The target is a DUF6876 family protein from Bacteroidota, possibly a single domain of it.

Target sequence: METTLSPQEIRENLAQFHGTENFYKHPLCNVIWTDGAQYVIDSCNAHWLVSDVSIQCDALKDKSEFIKVQLSCENEKGTLEYTNGNGKLLHVHEYRYTDFPLDVIAFYYTNGTLLLPSEY

Starting nanobody, numbered sequentially along the chain: QVQLQESGGGLVQAGGSLRLSCAASGTVDSDDAYGWYRQAPGKERELVAGITGTGLTIYADSVKSRFTISRDNAKNTVYLQMNSLKPEDTAVYYCAAFRLGIPLRAYWGQGTQVTVSS

Here is the predicted structure of the unmutated complex.
């Protein structure tokens, strides 16, 4: 039975990812992601998000060994902020429209891998 | 099932321009990513430019500032504008569409020849 989980249920499930069994490869760049990131794709219908984040982190990899990515959503608009490990802003991308179901989510990028903070 | 048809290839003198088109039909999804690839004789196929469903673009270093990828979702068409062409750009150019998921699904066109004469 395929059900639509509430944002609260999705957040609770996200917190349970502490490592990964599988890695998934982006078709356009040298980035892989974890089971946790894949869960975001599946639960939030967010292939576009993980794909965009992967491409942008790959473009920024020579500027920082570690990148934190945070999507903030309000009124069907989204802001992706890319920071280094010390909070310095590396890049910002704006979405004029998004149907992403959570008001905030974060990823970490390091060594070619995109993962959830709980998996770090 | 996505079918891709490339067009716009041909013979052009160095320094010239061409615009390639990739028309998608079938079960097209606006969230699909697209890539233009090229393969010269005796070489491996390489990514030239890519574009995501949200319009984010990526380019190979060898074509940056000279080539531009774009998409028109109303026409289900992806374009590659190629300016300042060089003989080393000579290759068969392929369009690919990628349906993200598990498994990743890739759909390929048959290719269009671009020949840049010196």
């Amino acid at each position: 039975m395929e059900t639509t989980l509430s944002p609260q249920e999705i957040r609770e499930n996200l917190a349970q990812f502490h490592g990964t069994e599988n890695f998934y490869k982006h078709p356009l760049c040298n980035v892989i992601w974890t089971d946790g990131a894949q869960y975001v794709i599946d639960s939030c219908n967010a292939h576009w998000l993980v794909s965009d984040v992967s491409i942008q982190c790959d473009a920024l990899k020579d500027k920082s060994e570690f990148i934190k990515v945070q999507l903030s959503c309000e009124n069907e608009k989204g802001t992706l902020e890319y920071t280094n490990g010390n909070g310095k802003l590396l890049h910002v991308h704006e979405y004029r429209y998004t149907d992403f179901p959570l008001d905030v989510i974060a990823f970490y990028y390091t060594n070619g891998t995109l993962l959830l903070p709980s998996e770090y | 099932q996505v079918q891709l048809q490339e067009s716009g290839g041909g013979l052009v003198q160095a320094g010239g321009s061409l615009r390639l088109s990739c028309a998608a039909s079938g079960t097209v999804d606006s969230d699909d990513a697209y890539g233009w690839y090229r393969q010269a004789p005796g070489k491996e196929r390489e990514l030239v430019a890519g574009i995501t469903g949200t319009g984010l673009t990526i380019y190979a270093d060898s074509v940056k500032s000279r080539f531009t990828i774009s998409r028109d979702n109303a026409k289900n068409t992806v374009y590659l504008q190629m300016n300042s062409l060089k003989p080393e750009d000579t290759a068969v150019y392929y369009c690919a569409a990628f349906r993200l998921g598990i498994p990743l699904r890739a759909y390929w066109g048959q290719g269009t020849q671009v020949t840049v004469s010196s």

The structures and binding outcomes described here are all computer predictions, not measurements.

With histidine in place of the binder's Ile102, in CDR3, predicted affinity turns out higher than that of the starting design. The isoleucine lies against the target's Tyr24 and Gln38, while the histidine keeps only Tyr24. A polar ring may suit this partly polar patch, but the contacts do not explain the gain. This variant becomes the running best.

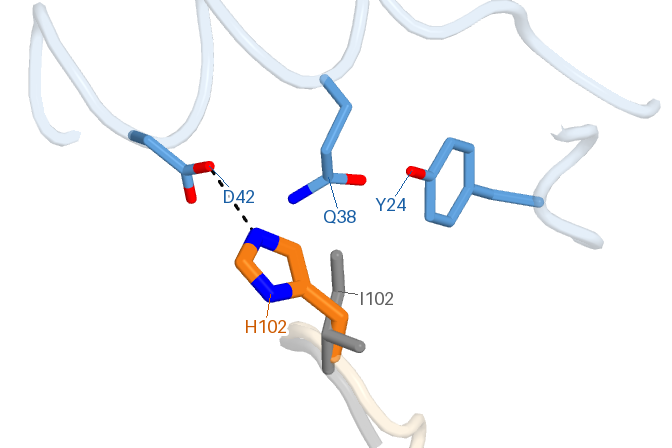
Histidine in place of binder Ile102 near target Tyr24, Gln38 and Asp42, with the old side chain gray, the new one orange and target residues blue. In every panel, a dashed line is a polar contact in that particular model; only those that persist from model to model count as bonds in the text.

The variant with isoleucine in place of Ala33 in CDR1 and lysine in place of Ile58 in CDR2 is predicted to bind more strongly. Ala33 only grazes the target's Leu28, whereas isoleucine reaches both Pro27 and Leu28, nonpolar residues of a target loop. Ile58 brushes Leu28 and Cys29 in that loop; lysine rests against both and forms a salt bridge with the target's Asp58. Lysine's hydrocarbon stem and charged tip plausibly suit a spot where nonpolar surface borders an acid. Either replacement could account for the gain, and both are carried forward.

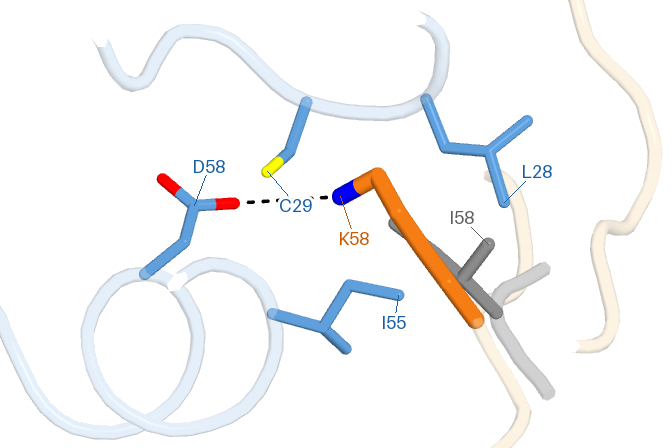
Lysine in place of binder Ile58, with target Leu28, Cys29, Ile55 and Asp58.

The form with aspartate in place of Tyr34 in CDR1 and arginine in place of Lys58 performs worse than the running best in the prediction. Arginine preserves the salt bridge to the target's Asp58 but gives up lysine's contact with Leu28 and Cys29. Position 34 hardly meets the target's Leu28 with either side chain, so any harm from aspartate is probably indirect. The two effects cannot be separated, and neither replacement is kept.

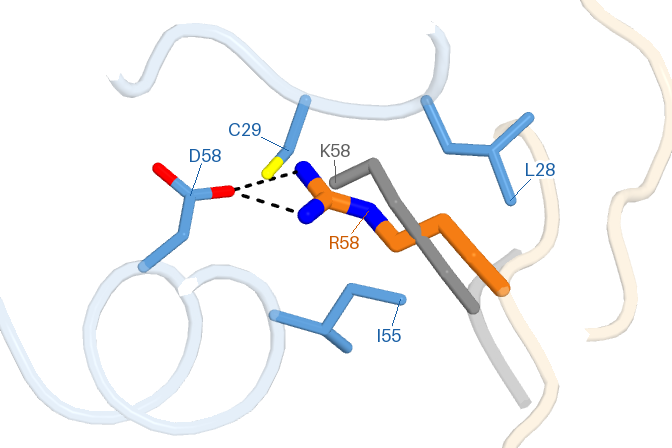
Arginine in place of binder Lys58, with target Leu28, Cys29, Ile55 and Asp58.

With histidine in place of Asp31 in CDR1 and leucine in place of Thr52 in CDR2, the binder ends up with about the same predicted binding as before. His31 still lies against the target's His47 but lacks aspartate's hydrogen bond to it. Leu52 exchanges threonine's hydrogen bond to the target's Asp52 for contact with Ser51, Asp52 and Ile55, and the binder's Phe98 picks up Leu28. The added packing may offset the lost polar bonds. The running best stays as it is.

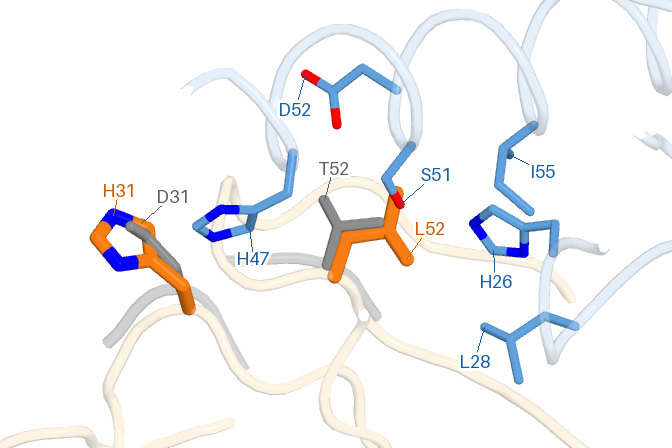
Leucine in place of binder Thr52 and histidine in place of Asp31, with target His26, Leu28, His47, Ser51, Asp52 and Ile55.

Computed affinity with phenylalanine in place of Tyr34 and aspartate in place of Phe98, in CDR3, comes out lower. Phe34 remains marginal to the target's Leu28. Asp98 still meets the target's Pro27, but a charged carboxylate is probably a poorer partner for proline than an aromatic ring. The binder's Lys58 also slips off Leu28 and Cys29. Either replacement could be responsible, and both are dropped.

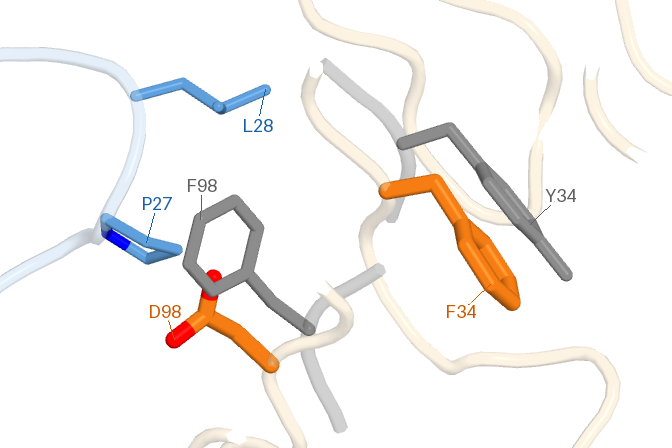
Aspartate in place of binder Phe98 and phenylalanine in place of Tyr34, with target Pro27 and Leu28.

The variant with valine in place of Thr52 and isoleucine in place of Leu100, in CDR3, is expected to bind more tightly. Valine, close to threonine in shape, loses the hydrogen bond to the target's Asp52 and sits loosely among His26, Leu28, Ser51, Asp52 and Ile55. Ile100 keeps leucine's contact with the target's His47 and trades Pro27 for Trp33, whose broad ring is a natural partner for a nonpolar side chain. The credit cannot be divided, but the threonine hydrogen bond appears dispensable. Both replacements join the running best.

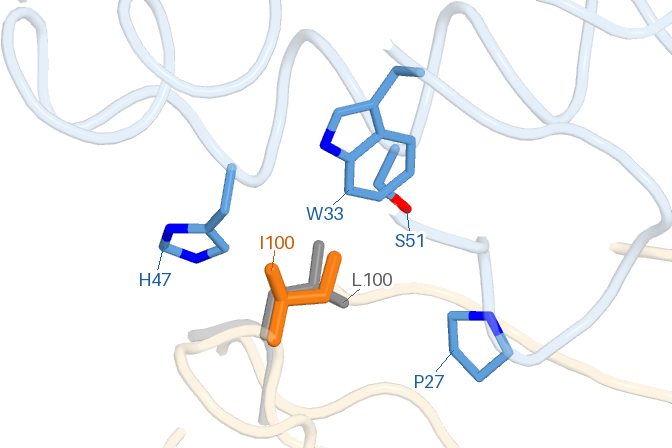
Isoleucine in place of binder Leu100, with target Pro27, Trp33, His47 and Ser51.

Against the target, the form with tryptophan in place of Leu56, in CDR2, is modelled as performing far worse than the running best. Leucine covers Asp52 and Ile55 on a target helix, while tryptophan holds only Ile55. Elsewhere, the binder's Asp31 loses its hydrogen bond to His47, and Lys58 loses Leu28. Such scattered losses suggest that the large ring shifts the binder's seating. Leu56 stays.

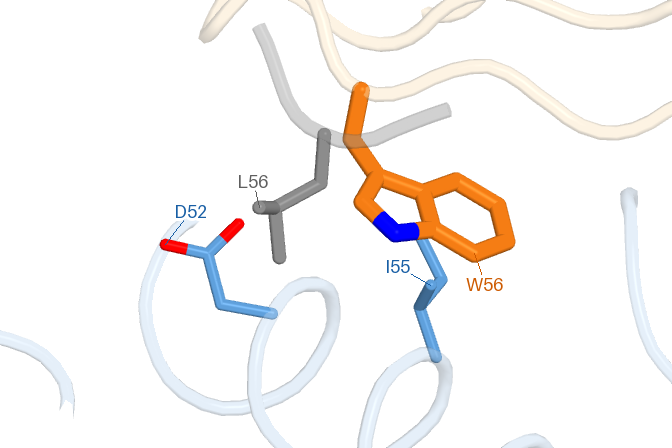
Tryptophan in place of binder Leu56, with target Asp52 and Ile55.

As for phenylalanine in place of Ile33, the binder ends up binding far worse in the model. The ring keeps the target's Pro27 and Leu28 and adds His26, His47 and Ser51, and the binder's Phe98 gains Leu28. However, Lys58 comes away from the target's Leu28, Ile100 from Trp33 and His102 from Gln38, which it touches in the running best. The ring probably acts as a wedge, gaining neighbors locally while prying other parts of the interface apart. Ile33 is retained.

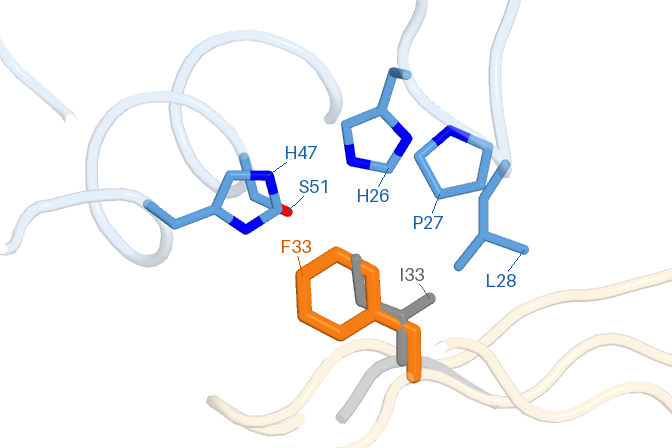
Phenylalanine in place of binder Ile33, with target His26, Pro27, Leu28, His47 and Ser51.

Following glycine in place of Asp31 and phenylalanine in place of Tyr34, predicted affinity turns out lower. Glycine has no side chain to bond with the target's His47 and only skims it and Trp48, while position 34 stays peripheral. The binder's Asp29 takes over the hydrogen bond to His47, and Ile33 gains His26 and Ser51. Meanwhile, Thr54 loses its hydrogen bond to the target's Asp52, Leu56 leaves that same residue, and Leu104 leaves Pro27. The interface seems to rearrange at a net cost that cannot be assigned to one replacement, and neither is kept.

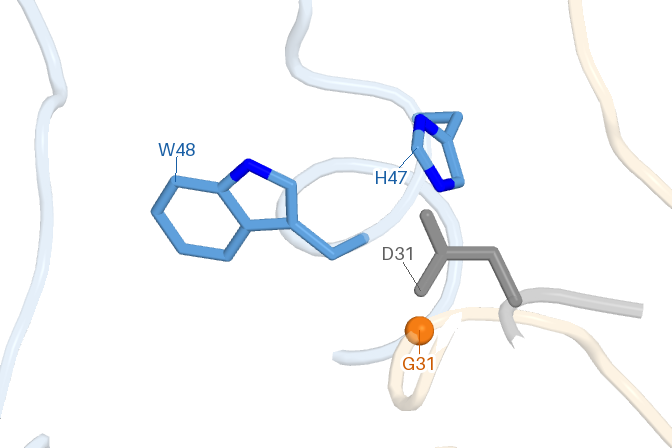
Glycine in place of binder Asp31, with target His47 and Trp48.

The variant with valine in place of Tyr34 is predicted to bind much less strongly. Neither residue does more than graze the target's Leu28, yet the binder's Asp31 loses its hydrogen bond to His47, and Lys58 loses Leu28 and Cys29. Tyr34 may support the binding loops from within the nanobody. That would fit the poorer showing of the aspartate and phenylalanine variants too, although those carry other replacements. The tyrosine remains.

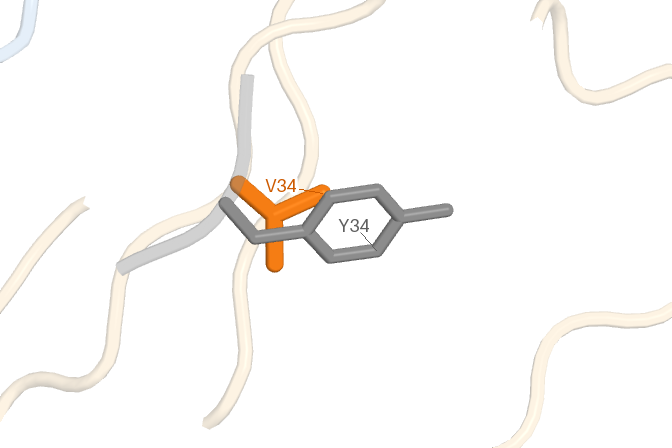
Valine in place of binder Tyr34, with no target residue close enough to be drawn.

The form with glutamate in place of Pro103, in CDR3, performs better than the running best in the prediction. Neither side chain has a stable contact with the target, and the changes appear in its neighbors. The binder's Ile100 gains Pro27, and the backbone of Gly101 forms a hydrogen bond to Gln38, although His102 moves off Gln38. Removing proline's backbone constraint may let the loop settle more closely on the target. Glu103 is carried forward.

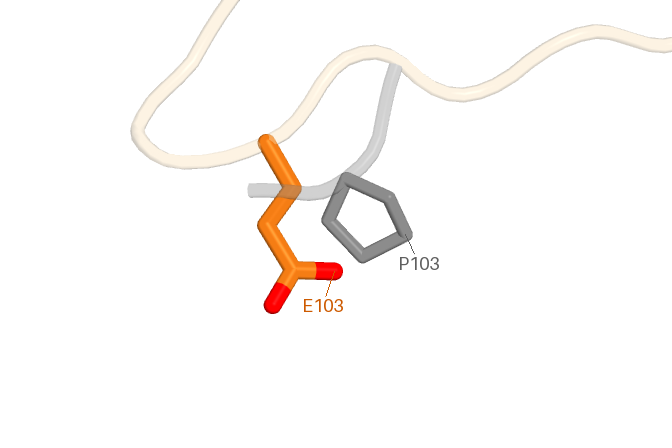
Glutamate in place of binder Pro103, with no target residue near enough to be shown.

With arginine in place of Phe98 and alanine in place of Gly101, both in CDR3, the binder ends up with far weaker computed binding. Arg98 still meets the target's Pro27 but brings a charge to a nonpolar contact. Ala101 loses the backbone hydrogen bond to Gln38 and only brushes Lys25, Pro27 and Trp33. Also gone are the hydrogen bonds that the running best makes from framework Tyr37 to the target's Pro27 backbone and from His102 to Asp42, along with Ile100's contact with Pro27. Either replacement may unsettle CDR3, and both are discarded.

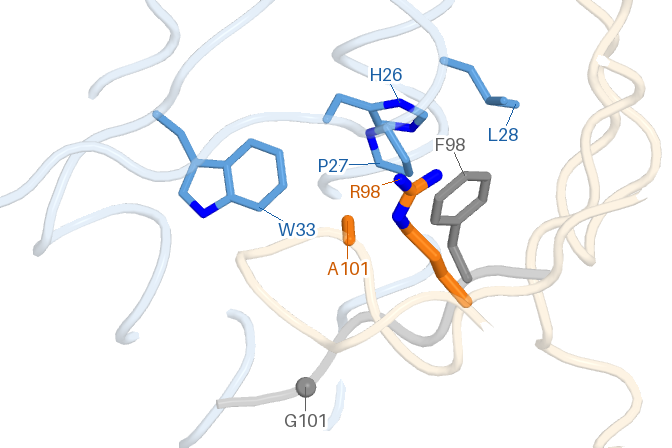
Arginine in place of binder Phe98 and alanine in place of Gly101, with target His26, Pro27, Leu28 and Trp33.

Predicted affinity with arginine in place of Lys58 and threonine in place of Ile100 turns out far lower. Arginine keeps the salt bridge to the target's Asp58 and the Cys29 contact, but again misses Leu28. Threonine, smaller and more polar than isoleucine, holds His47 while losing Pro27 and Trp33. The binder's Asp31 also detaches from His47, and Gly101 loses its bond to Gln38. Reduced nonpolar contact at both positions is a plausible cause, with the shares unknown. Lys58 and Ile100 stay.

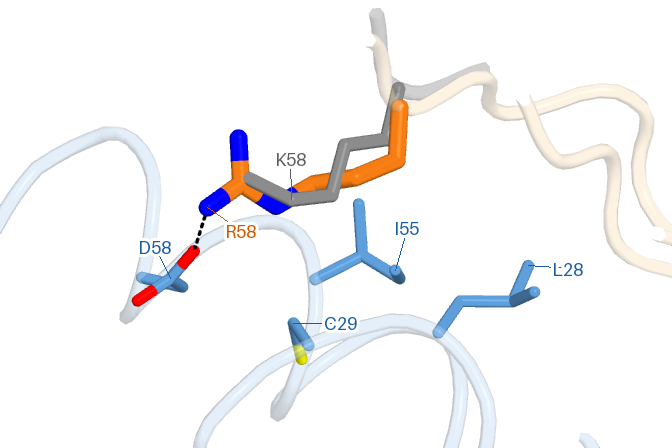
Arginine in place of binder Lys58, shown beside target Leu28, Cys29, Ile55 and Asp58.

The variant with methionine in place of Phe98 is expected to bind less strongly. Both side chains lie against the target's Pro27, so the contacts alone do not explain the decline. A flat aromatic ring may cradle proline better than a flexible chain does, which would also fit the aspartate and arginine variants. Phe98 is kept.

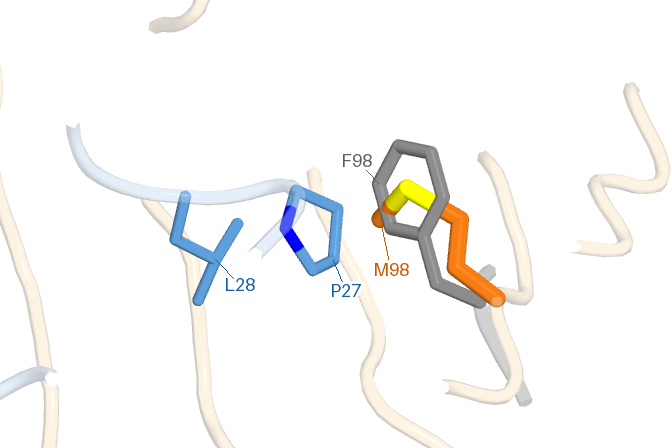
Methionine in place of binder Phe98, with target Pro27 and Leu28.

Against the target, the form with proline in place of Gly101 is computed to perform worse than the running best. The backbone hydrogen bond to the target's Gln38 fades to a light touch, while the binder's Ile100 loses Trp33 and Leu104 loses Pro27. Since the alanine variant also lacks this bond, the loop may need a backbone shape that glycine adopts most easily. Gly101 remains.

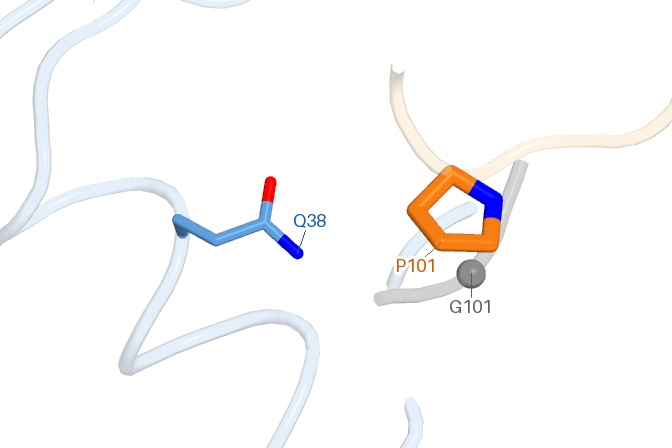
Proline in place of binder Gly101, with target Gln38.

As for tyrosine in place of Gly50, in CDR2, predicted binding ends up far worse. Glycine lies just within reach of the target's Leu28, and with tyrosine the model finds no reliable bound arrangement, so there are no new contacts to interpret. The small residue probably leaves room for the target loop, which a large ring would obstruct. The replacement is not kept.

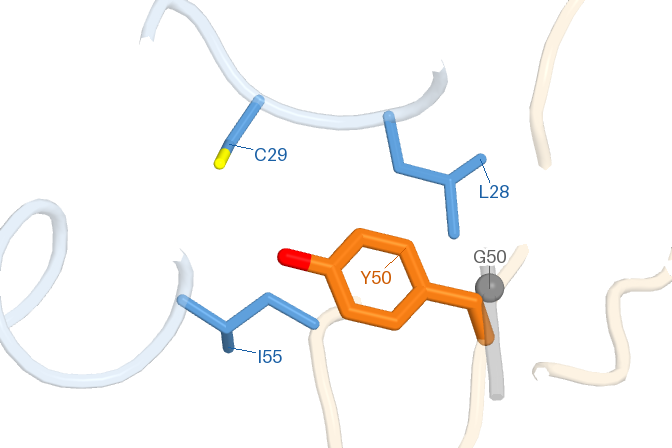
Tyrosine in place of binder Gly50, with target Leu28, Cys29 and Ile55.

The best design overall carries Ile33, Val52, Lys58, Ile100, His102 and Glu103. It is predicted to bind far better than the starting nanobody, and its interface is modelled with confidence.

Final sequence: QVQLQESGGGLVQAGGSLRLSCAASGTVDSDDIYGWYRQAPGKERELVAGIVGTGLTKYADSVKSRFTISRDNAKNTVYLQMNSLKPEDTAVYYCAAFRIGHELRAYWGQGTQVTVSS

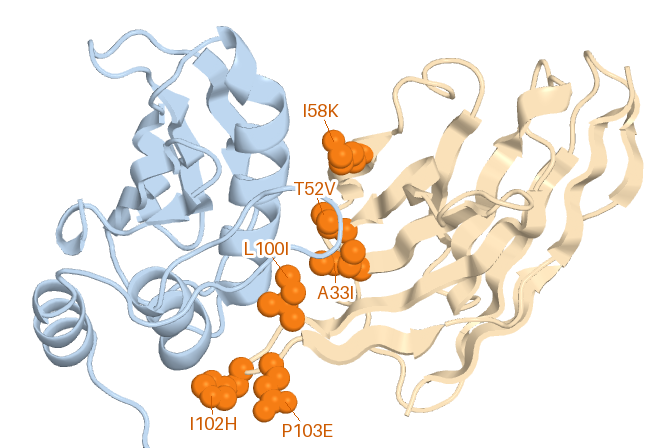
The whole final complex, with the target pale blue, the binder pale orange and the side chains that differ from the start as orange spheres.

The predictions favor a binder that surrounds the target's Pro27 and Leu28 with well-fitted nonpolar side chains. Ile33 meets both, framework Leu47 covers Leu28, and Phe98, Ile100 and Leu104 gather around Pro27, whose backbone accepts a hydrogen bond from Tyr37. Position 98 does best with an aromatic ring, and position 100 with a branched hydrocarbon that also reaches the target's Trp33 and His47. On the target helix, modest aliphatic side chains such as the binder's Val52 and Leu56 suit Ile55.

Polar partners complete the favored interface: the binder's Asp31 with the target's His47, Thr54 with Asp52, the Gly101 backbone with Gln38, and His102 with Asp42. Lysine at binder position 58 both pairs with the target's Asp58 and covers Leu28 and Cys29, which arginine does less fully.

The predictions argue against large rings at binder positions 33, 50 and 56, and against proline at 101 or 103. Less directly, they disfavor a charge at 98 or a small polar residue at 100. They also favor keeping Tyr34 and Gly50, which hardly contact the target but appear to preserve the fit around them.